# Mutating a minibinder against a Bradyrhizobium VRR-NUC domain protein

The target is a VRR-NUC domain-containing protein from an unclassified Bradyrhizobium.

Target sequence: MTAARQLHLFKSRRQRGQAPPPPSEFASQAFLVSVVRRWLDPHWRFCHVANGEARSPSAARRCRRLGVVAGWPDLQFAGPDKQMAFLEMKRRGGRLSDAQAAMRDHLEGCGFAYLCTDDVNQAIAWLKQHGILRGGFTVQ

Starting binder sequence: MSREELREPFEFERDFSEEELEELIRGAEYFLRNVTINDDPEERELLKEHLRERIEFLEELLEEKRRR

Predicted starting complex, target first:
């Protein structure tokens, strides 16, 4: 990339007041899940809990009757020795809702691992730190 | 691992709309530019290869959808 092209990109960002917009929460979580699908440690299982998906009012009421609970984290992992981990991906600058924060406090109080982040790099590093992803990104 | 084996878990993405595929591609391109999670160069390169493979597949799906 030439210096002239770098300067052009810099002026464009400055004119708009921000670097190119970060990915949506959907795109961030989709990428994270793609990494998990490829490198999940074989002693772990994971699930996306679809508590926050957009629904019609009647579908939302049905989900609540069947046990959907506000604030439950979007990703959960279960592993050996009674381990559980919970992960919430947010868009850049996103914050936990009151229900999500209350659930975080509960899960952490129970001793489960919990992360809320807007940074997929942090999410991946955290999963590696807990042994949820294979060390060295090995396959088999 | 063959390209087909790497793609098999993502075959469900054929059902995404053109707009969803475009969103996923933009996201993967953003992440490819911003892979910073490892001090280990080998693991960083594996993540970049993964993202390139994902982008290639999503672009193929988008092209197929635009031809229909």
């Amino acid at each position: 990339m030439t210096a002239a092209r770098q300067l052009h990109l810099f002026k464009s960002r400055r004119q708009r007041g921000q670097a190119p917009p970060p990915p949506s929460e959907f795109a961030s979580q989709a990428f994270l899940v793609s990494v998990v699908r490829r490198w999940l440690d074989p002693h772990w299982r994971f699930c996306h809990v679809a508590n926050g998906e957009a629904r019609s009012p009647s579908a939302a009421r049905r989900c609540r009757r069947l046990g959907v609970v506000a604030g439950w984290p979007d990703l959960q992992f279960a592993g050996p020795d009674k381990q559980m981990a919970f992960l919430e991906m947010k868009r850049r600058g996103g914050r936990l809702s009151d229900a999500q924060a209350a659930m975080r406090d509960h899960l952490e109080g129970c001793g489960f691992a919990y992360l809320c982040t807007d940074d997929v790099n942090q999410a991946i590093a955290w999963l590696k730190q807990h042994g949820i992803l294979r060390g060295g990104f090995t396959v088999q | 691992m063959s390209r087909e084996e790497l793609r098999e878990p993502f075959e469900f993405e054929r059902d995404f709309s053109e707009e969803e595929l475009e969103e996923l591609i933009r996201g993967a391109e953003y992440f490819l530019r911003n892979v910073t999670i490892n001090d280990d160069p080998e693991e960083r390169e594996l993540l970049k290869e993964h993202l390139r493979e994902r982008i290639e597949f999503l672009e193929e799906l988008l092209e197929e959808k635009r031809r229909r």

Every structure and every effect on binding described here came from computation, not from experiment.

## 1. Leu6→Met + His50→Pro

Leu6→Met + His50→Pro was predicted to impair binding severely. In the starting binder, Leu6 lay against target Arg38, while His50 hydrogen-bonded to target Ser34 and touched Arg38 and Trp39. The mutant could not be placed reliably on the target. Proline cannot make that hydrogen bond and probably disrupted helix 3, though the two mutations were not separated.

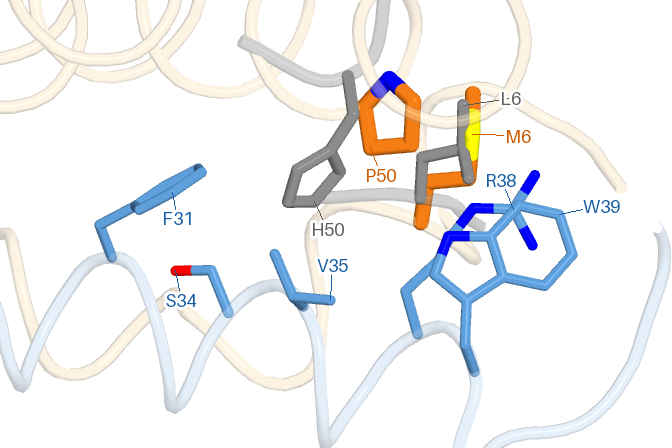
His50→Pro and Leu6→Met near target Ser34, Arg38 and Trp39, with old side chains in gray, new ones in orange and target residues in blue. Throughout, dashed lines are the polar contacts of just the one model drawn; the discussion ignores those that don't recur across predictions.

## 2. Val35→Ile + Arg54→Met

The calculation favored Val35→Ile + Arg54→Met, and this mutant became the incumbent. Binder loop position 35 only grazed target Asn121 with either side chain. In helix 3, Arg54 had brushed target Ser34, whereas Met54 packed against target Phe31, which binder His50 now reached too. A flexible nonpolar chain suits an aromatic surface, making methionine the likelier, though unproven, contributor.

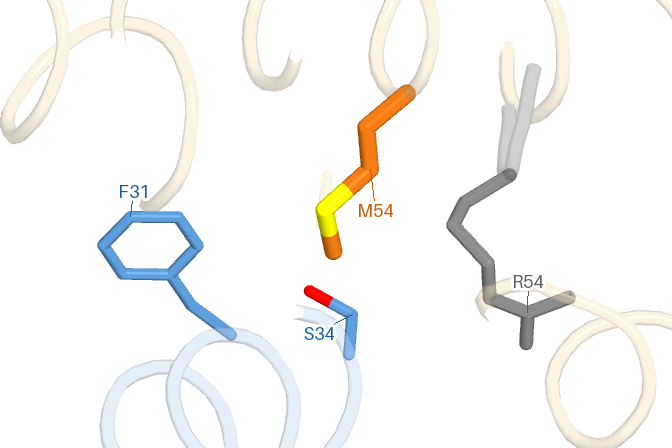
Arg54→Met beside target Phe31 and Ser34.

## 3. Phe12→Leu + Glu43→Leu

Phe12→Leu + Glu43→Leu was computed to be about neutral and was not kept. Binder position 12 stayed against target Arg37. Glu43 had formed a salt bridge with target Lys128 and a hydrogen bond to the Gly136 backbone; leucine instead packed against target Ile124, Lys128 and Phe137. Binder Asp40 took over the salt bridge, which may have cushioned the loss.

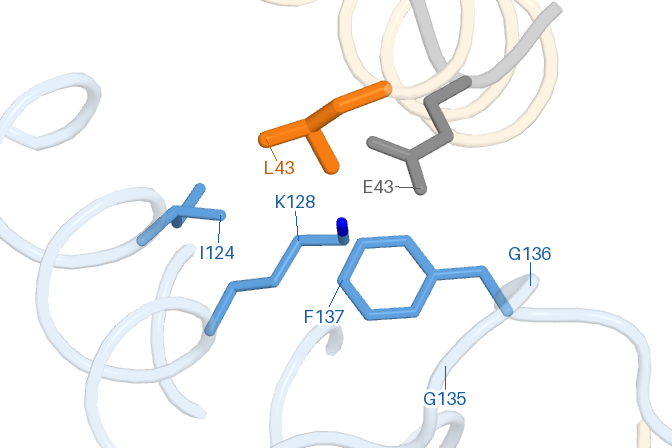
Glu43→Leu among target Ile124, Lys128, Gly136 and Phe137.

## 4. Glu23→Trp + Leu24→Phe

Glu23→Trp + Leu24→Phe was strongly disfavored by the calculation. Both helix 2 residues had touched target Phe26, and neither replacement did. Trp23 lay against target Gln6 and Ser24 without glutamate's hydrogen bond to Ser24, while Phe24 met target Ala27 and Ala30. Two larger rings may have fitted this patch poorly.

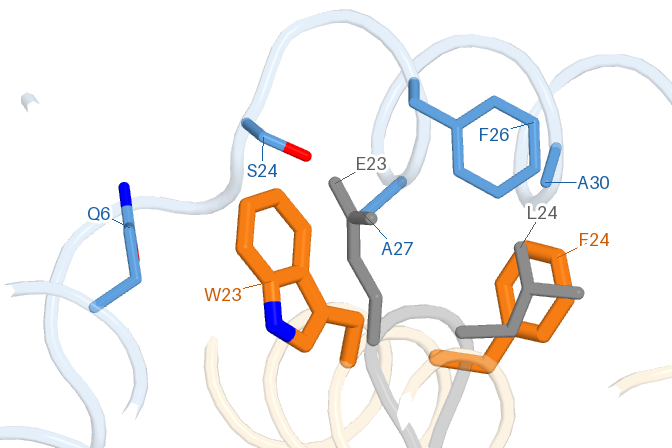
Glu23→Trp and Leu24→Phe near target Gln6, Ser24, Phe26, Ala27 and Ala30.

## 5. Glu22→Leu

Glu22→Leu left predicted binding essentially unchanged, so the incumbent stayed. Neither side chain at this helix 2 position made lasting contact with the target, and the added hydrophobic surface apparently had nothing to pack against.

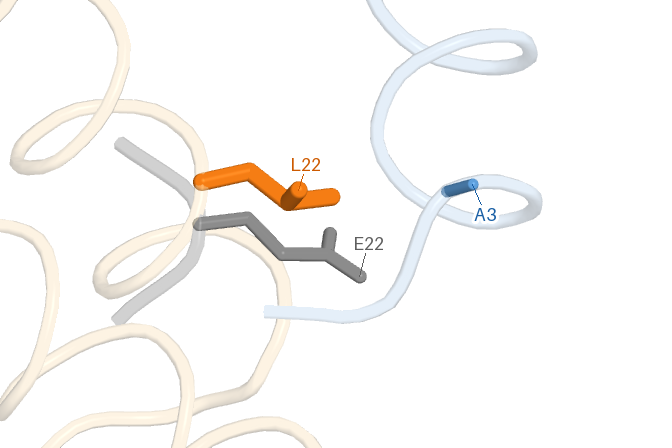
Glu22→Leu shown with target Ala3.

## 6. Leu47→Ala

Leu47→Ala was computed to be unfavorable. From helix 3, leucine had reached a hydrophobic cluster of target Val35, Trp39 and Phe137. Alanine kept none of these contacts, suggesting that the position needed a nonpolar side chain long enough to span the gap.

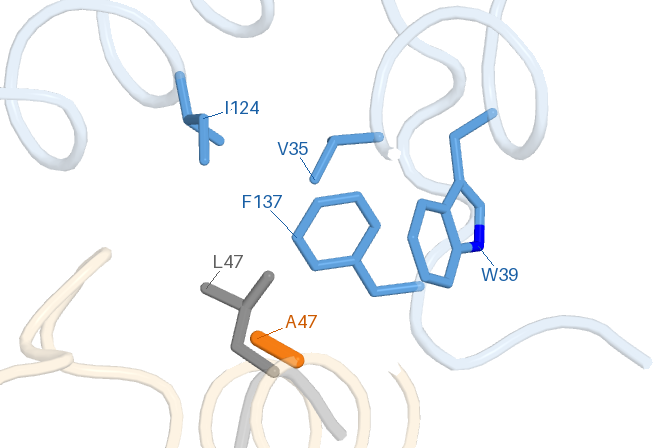
Leu47→Ala facing target Val35, Trp39, Ile124 and Phe137.

## 7. Glu43→Asp + Leu51→Gln

For Glu43→Asp + Leu51→Gln, the calculation predicted a large impairment of binding. Binder Asp43 retained the salt bridge to target Lys128, and its backbone partner for hydrogen bonding switched from target Gly136 to Phe137. Gln51 still touched target Phe31, as leucine had. These similar contacts did not explain the drop, although setting a polar amide against a hydrophobic ring could have been costly.

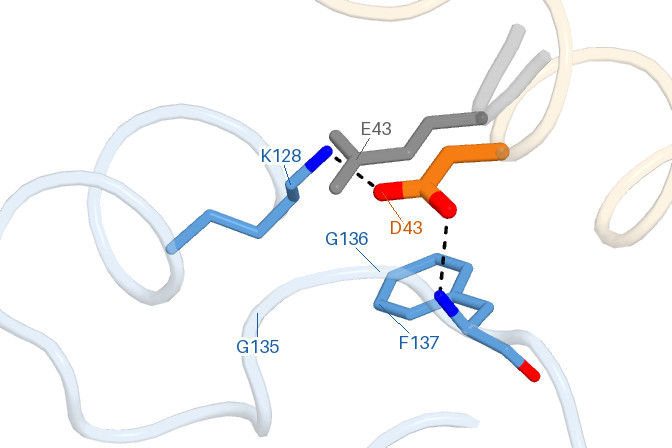
Glu43→Asp beside target Lys128, Gly136 and Phe137.

## 8. Tyr30→His + Met54→Trp

Tyr30→His + Met54→Trp was neither favored nor disfavored by the calculation, and was dropped. In helix 2, histidine kept tyrosine's contact with target Pro23 but lost Pro22. Trp54 covered target Ala30 and Ser34 as well as Phe31, while binder Pro9 and Phe10 lost contact with Ser34. Gains and losses may have canceled.

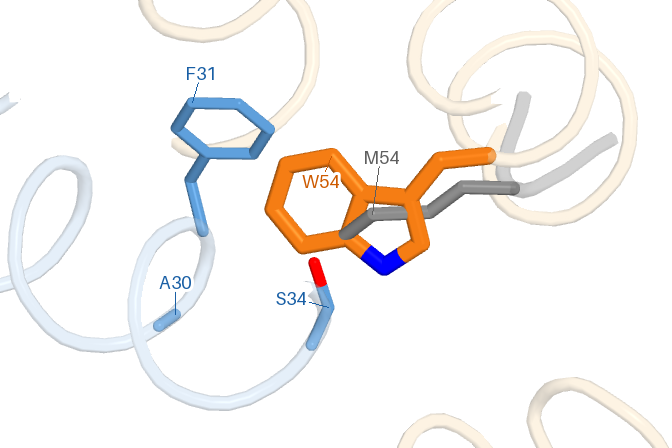
Met54→Trp against target Ala30, Phe31 and Ser34.

## 9. Glu20→His + Gly27→Ala

Glu20→His + Gly27→Ala was predicted to impair binding. Binder position 20 touched target Phe26 either way. Gly27, in helix 2, had skimmed target Pro23 and Ala27, and the new methyl group packed against Pro23. Meanwhile binder Phe31 lost target Ala27, and binder Leu47 traded target Val35 and Trp39 for Phe31. The methyl may have nudged the binder out of a close fit, but it was not tested alone.

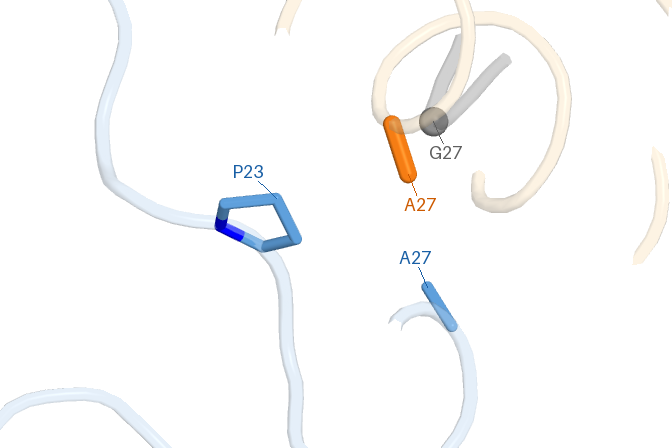
Gly27→Ala next to target Pro23 and Ala27.

## 10. Leu46→Glu

The calculation disfavored Leu46→Glu. Both side chains reached target Phe137 from helix 3, so the contact survived while its chemistry changed. A carboxylate gives up favorable interactions with water when pressed against a nonpolar ring, which probably made it a poorer partner than leucine.

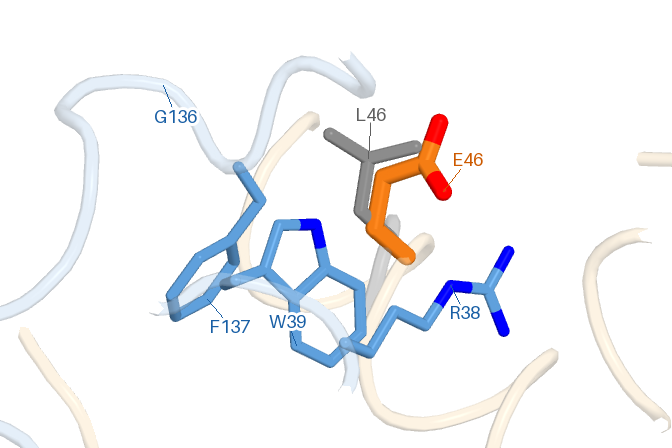
Leu46→Glu near target Arg38, Trp39, Gly136 and Phe137.

## 11. Pro9→Ala + Leu51→Tyr

Pro9→Ala + Leu51→Tyr was computed to be highly unfavorable. In helix 1, proline had rested on target Ser34 and Arg38, whereas alanine made only glancing contacts. Tyr51 exchanged leucine's packing on target Phe31 for light touches on Phe31, Val120, Asn121 and Ile124. Binder Thr36 also lost its hydrogen bonds to target Asn121. Either an oversized tyrosine or the missing proline ring could have loosened the fit.

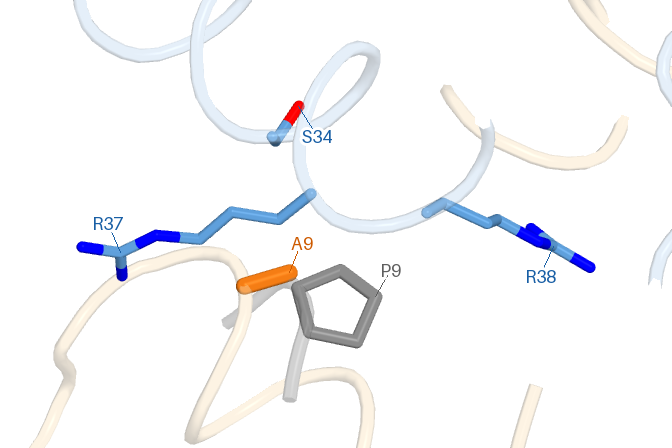
Pro9→Ala near target Ser34, Arg37 and Arg38.

## 12. Phe31→Thr + Leu47→Pro

Phe31→Thr + Leu47→Pro was predicted to impair binding greatly. The binder's Phe31, in helix 2, had spanned target Pro23, Ala27, Ser28, Phe31 and Val120; threonine reached only the last two. Pro47 kept target Phe137 but lost Val35 and Trp39, and the binder shifted on the target. Shrinking two hydrophobic anchors while putting proline into a helix plausibly explained the result.

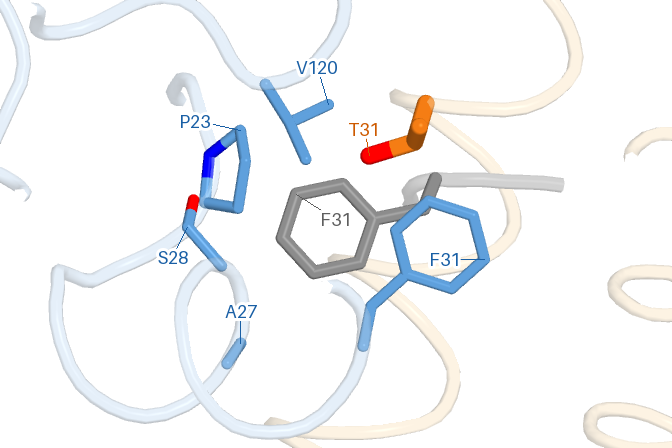
Binder Phe31→Thr among target Pro23, Ala27, Ser28, Phe31 and Val120.

## 13. Glu13→Leu

Glu13→Leu was predicted to improve binding and was carried forward into the new incumbent. Glutamate had made no stable target contact, and leucine only brushed target Ala30. However, binder Leu6 gained a backbone hydrogen bond to target Arg38, and binder Glu8 and Pro9 gained backbone hydrogen bonds to target Arg37. The benefit therefore seemed indirect, perhaps a reseating of helix 1 that outweighed losing binder Pro9's contact with target Ser34 and binder Thr36's backbone bond to target Asn121.

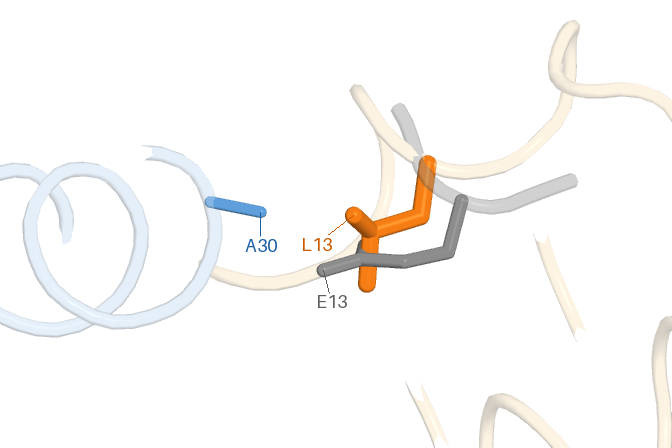
Glu13→Leu near target Ala30.

## 14. Leu24→Ala + Thr36→Asn

With Leu24→Ala + Thr36→Asn, computed binding hardly moved, and the incumbent was retained. Leucine had covered target Phe26, Ala27 and Ala30, while alanine just grazed Ala27. Binder Phe16 and Met54 picked up target Ala30, and loop residue Asn36 made a backbone hydrogen bond to target Asn121 that Thr36 had lacked. These gains may have offset the lost packing.

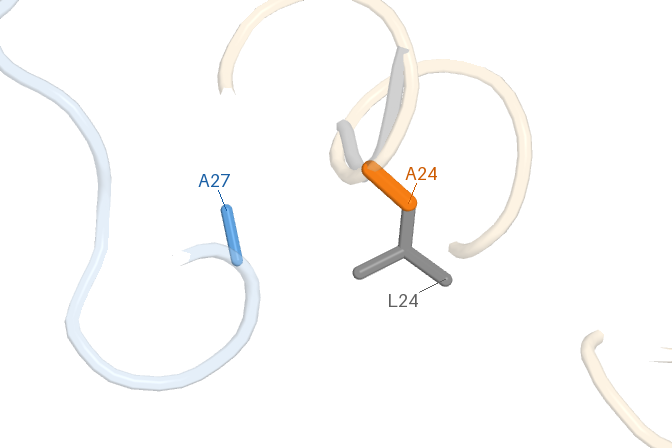
Leu24→Ala near target Ala27, with the old binder overlaid on the new pose.

## 15. Ile37→Val

Ile37→Val made no appreciable difference to predicted binding and was set aside. In the binder's loop, isoleucine had lightly touched target Asn121. Valine packed against target Asn121, Ile124 and Ala125, and binder Thr36 regained its backbone bond to Asn121. Why the extra contacts brought no benefit was unclear.

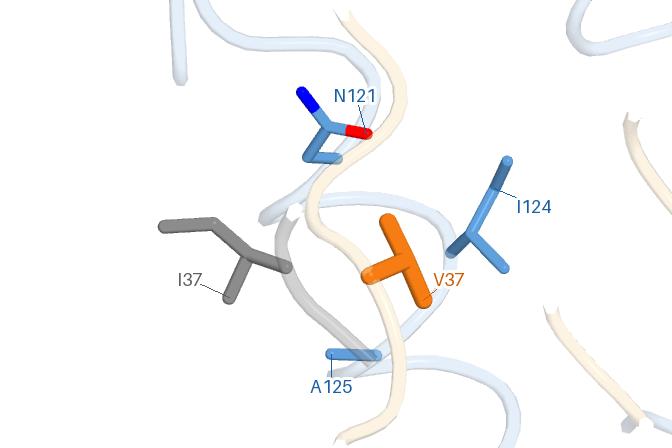
Ile37→Val beside target Asn121, Ile124 and Ala125, with the old binder overlaid on the new pose.

## 16. Leu47→Met

The calculation rated Leu47→Met level with the incumbent, so leucine stayed. Methionine preserved the contacts with target Trp39 and Phe137 and exchanged Ile124 for Phe31 and Val35. Together with the alanine result, this suggested that nonpolar bulk mattered more here than exact shape.

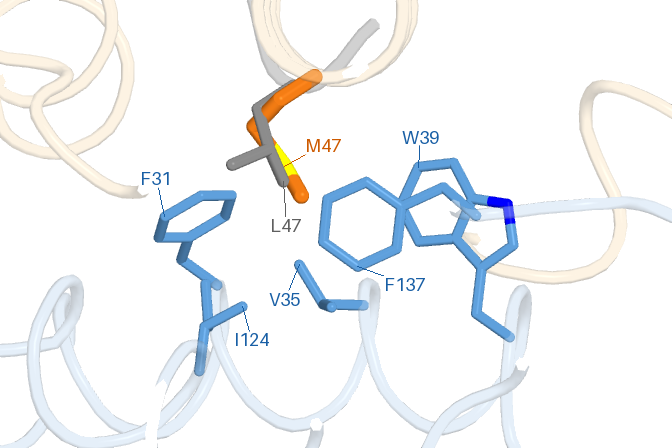
Leu47→Met among target Phe31, Val35, Trp39, Ile124 and Phe137.

## 17. Ile37→Val + Lys48→Arg

Ile37→Val + Lys48→Arg was computed to be roughly neutral and was not adopted. Binder Val37 again packed more closely than isoleucine against target Asn121. At position 48 in helix 3, neither basic side chain engaged the target consistently. Since valine alone had been neutral, arginine appeared to add nothing.

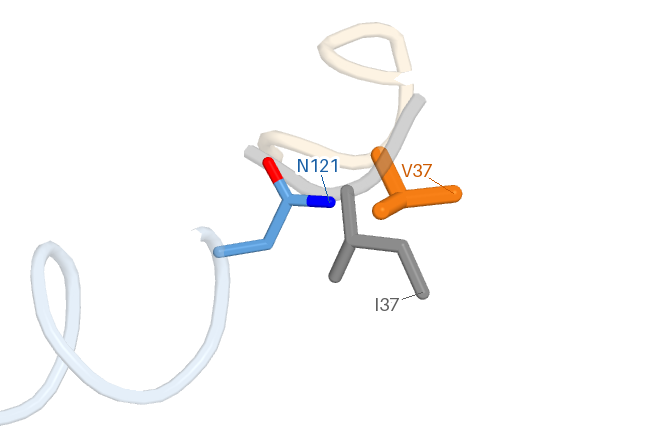
Ile37→Val next to target Asn121, with the old binder overlaid on the new pose.

## 18. His50→Val

His50→Val was heavily disfavored by the calculation. The binder's histidine had packed against target Phe31, Ser34, Val35, Arg38 and Trp39 and hydrogen-bonded to Ser34 and Arg38. Valine kept only the packing on Arg38 and Trp39. Helix 1 also lost the bonds from Glu8 and Pro9 to target Arg37. The site seemed to need both reach and hydrogen bonding, which the earlier proline also lacked.

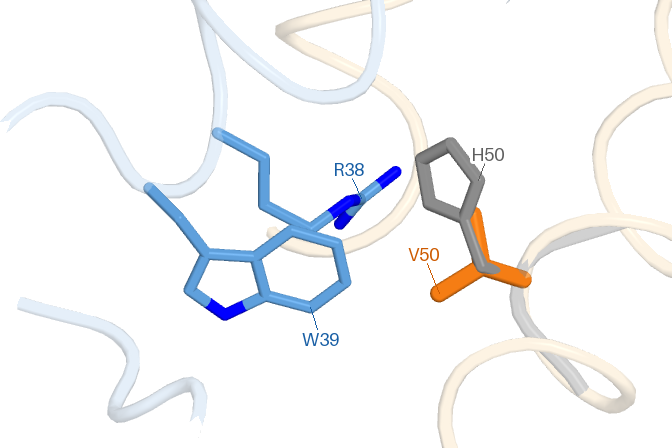
His50→Val facing target Arg38 and Trp39, with the old binder overlaid on the new pose.

## The final design and what the predictions favor

The best design was mutant 13, carrying Glu13→Leu + Val35→Ile + Arg54→Met relative to the start. It was predicted to bind better than the starting binder, with a confidently modelled interface.

Final binder sequence: MSREELREPFEFLRDFSEEELEELIRGAEYFLRNITINDDPEERELLKEHLREMIEFLEELLEEKRRR

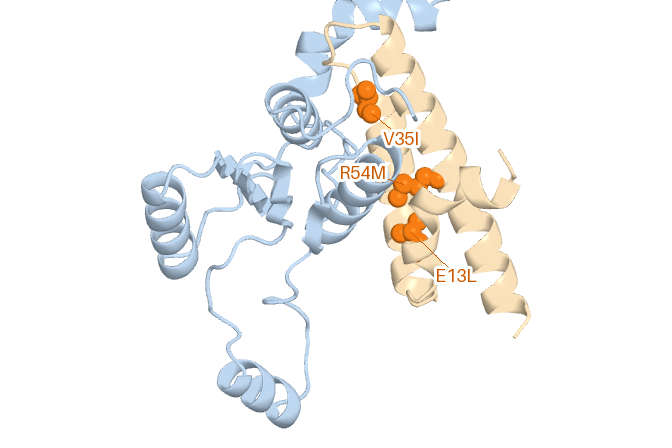
The final complex, with the target in pale blue, the binder in pale orange and the side chains that differ from the start as orange spheres.

The clearest predicted preferences lay in binder helix 3: histidine at 50 to hydrogen-bond with target Ser34 and Arg38, leucine or methionine at 47 against target Trp39 and Phe137, and a nonpolar residue at 46 against target Phe137. In helix 1, leucine was favored over glutamate at 13, with backbone hydrogen bonds forming to target Arg37 and Arg38.

Paired mutations gave less certain support for a hydrophobic cover over target Phe31, made of binder Phe31, Leu51 and Met54, and for leaving room at binder Gly27. Binder Glu43 paired with target Lys128, but appeared replaceable when Asp40 took over.

The predictions argued against shortening binder positions 47 or 50 and against a negative charge at 46. More tentatively, they disfavored proline within helix 3, polar or bulky residues at 51, and large aromatics at 23 and 24 together. The substitutions tried at 22, 37 and 48 offered no computed gain.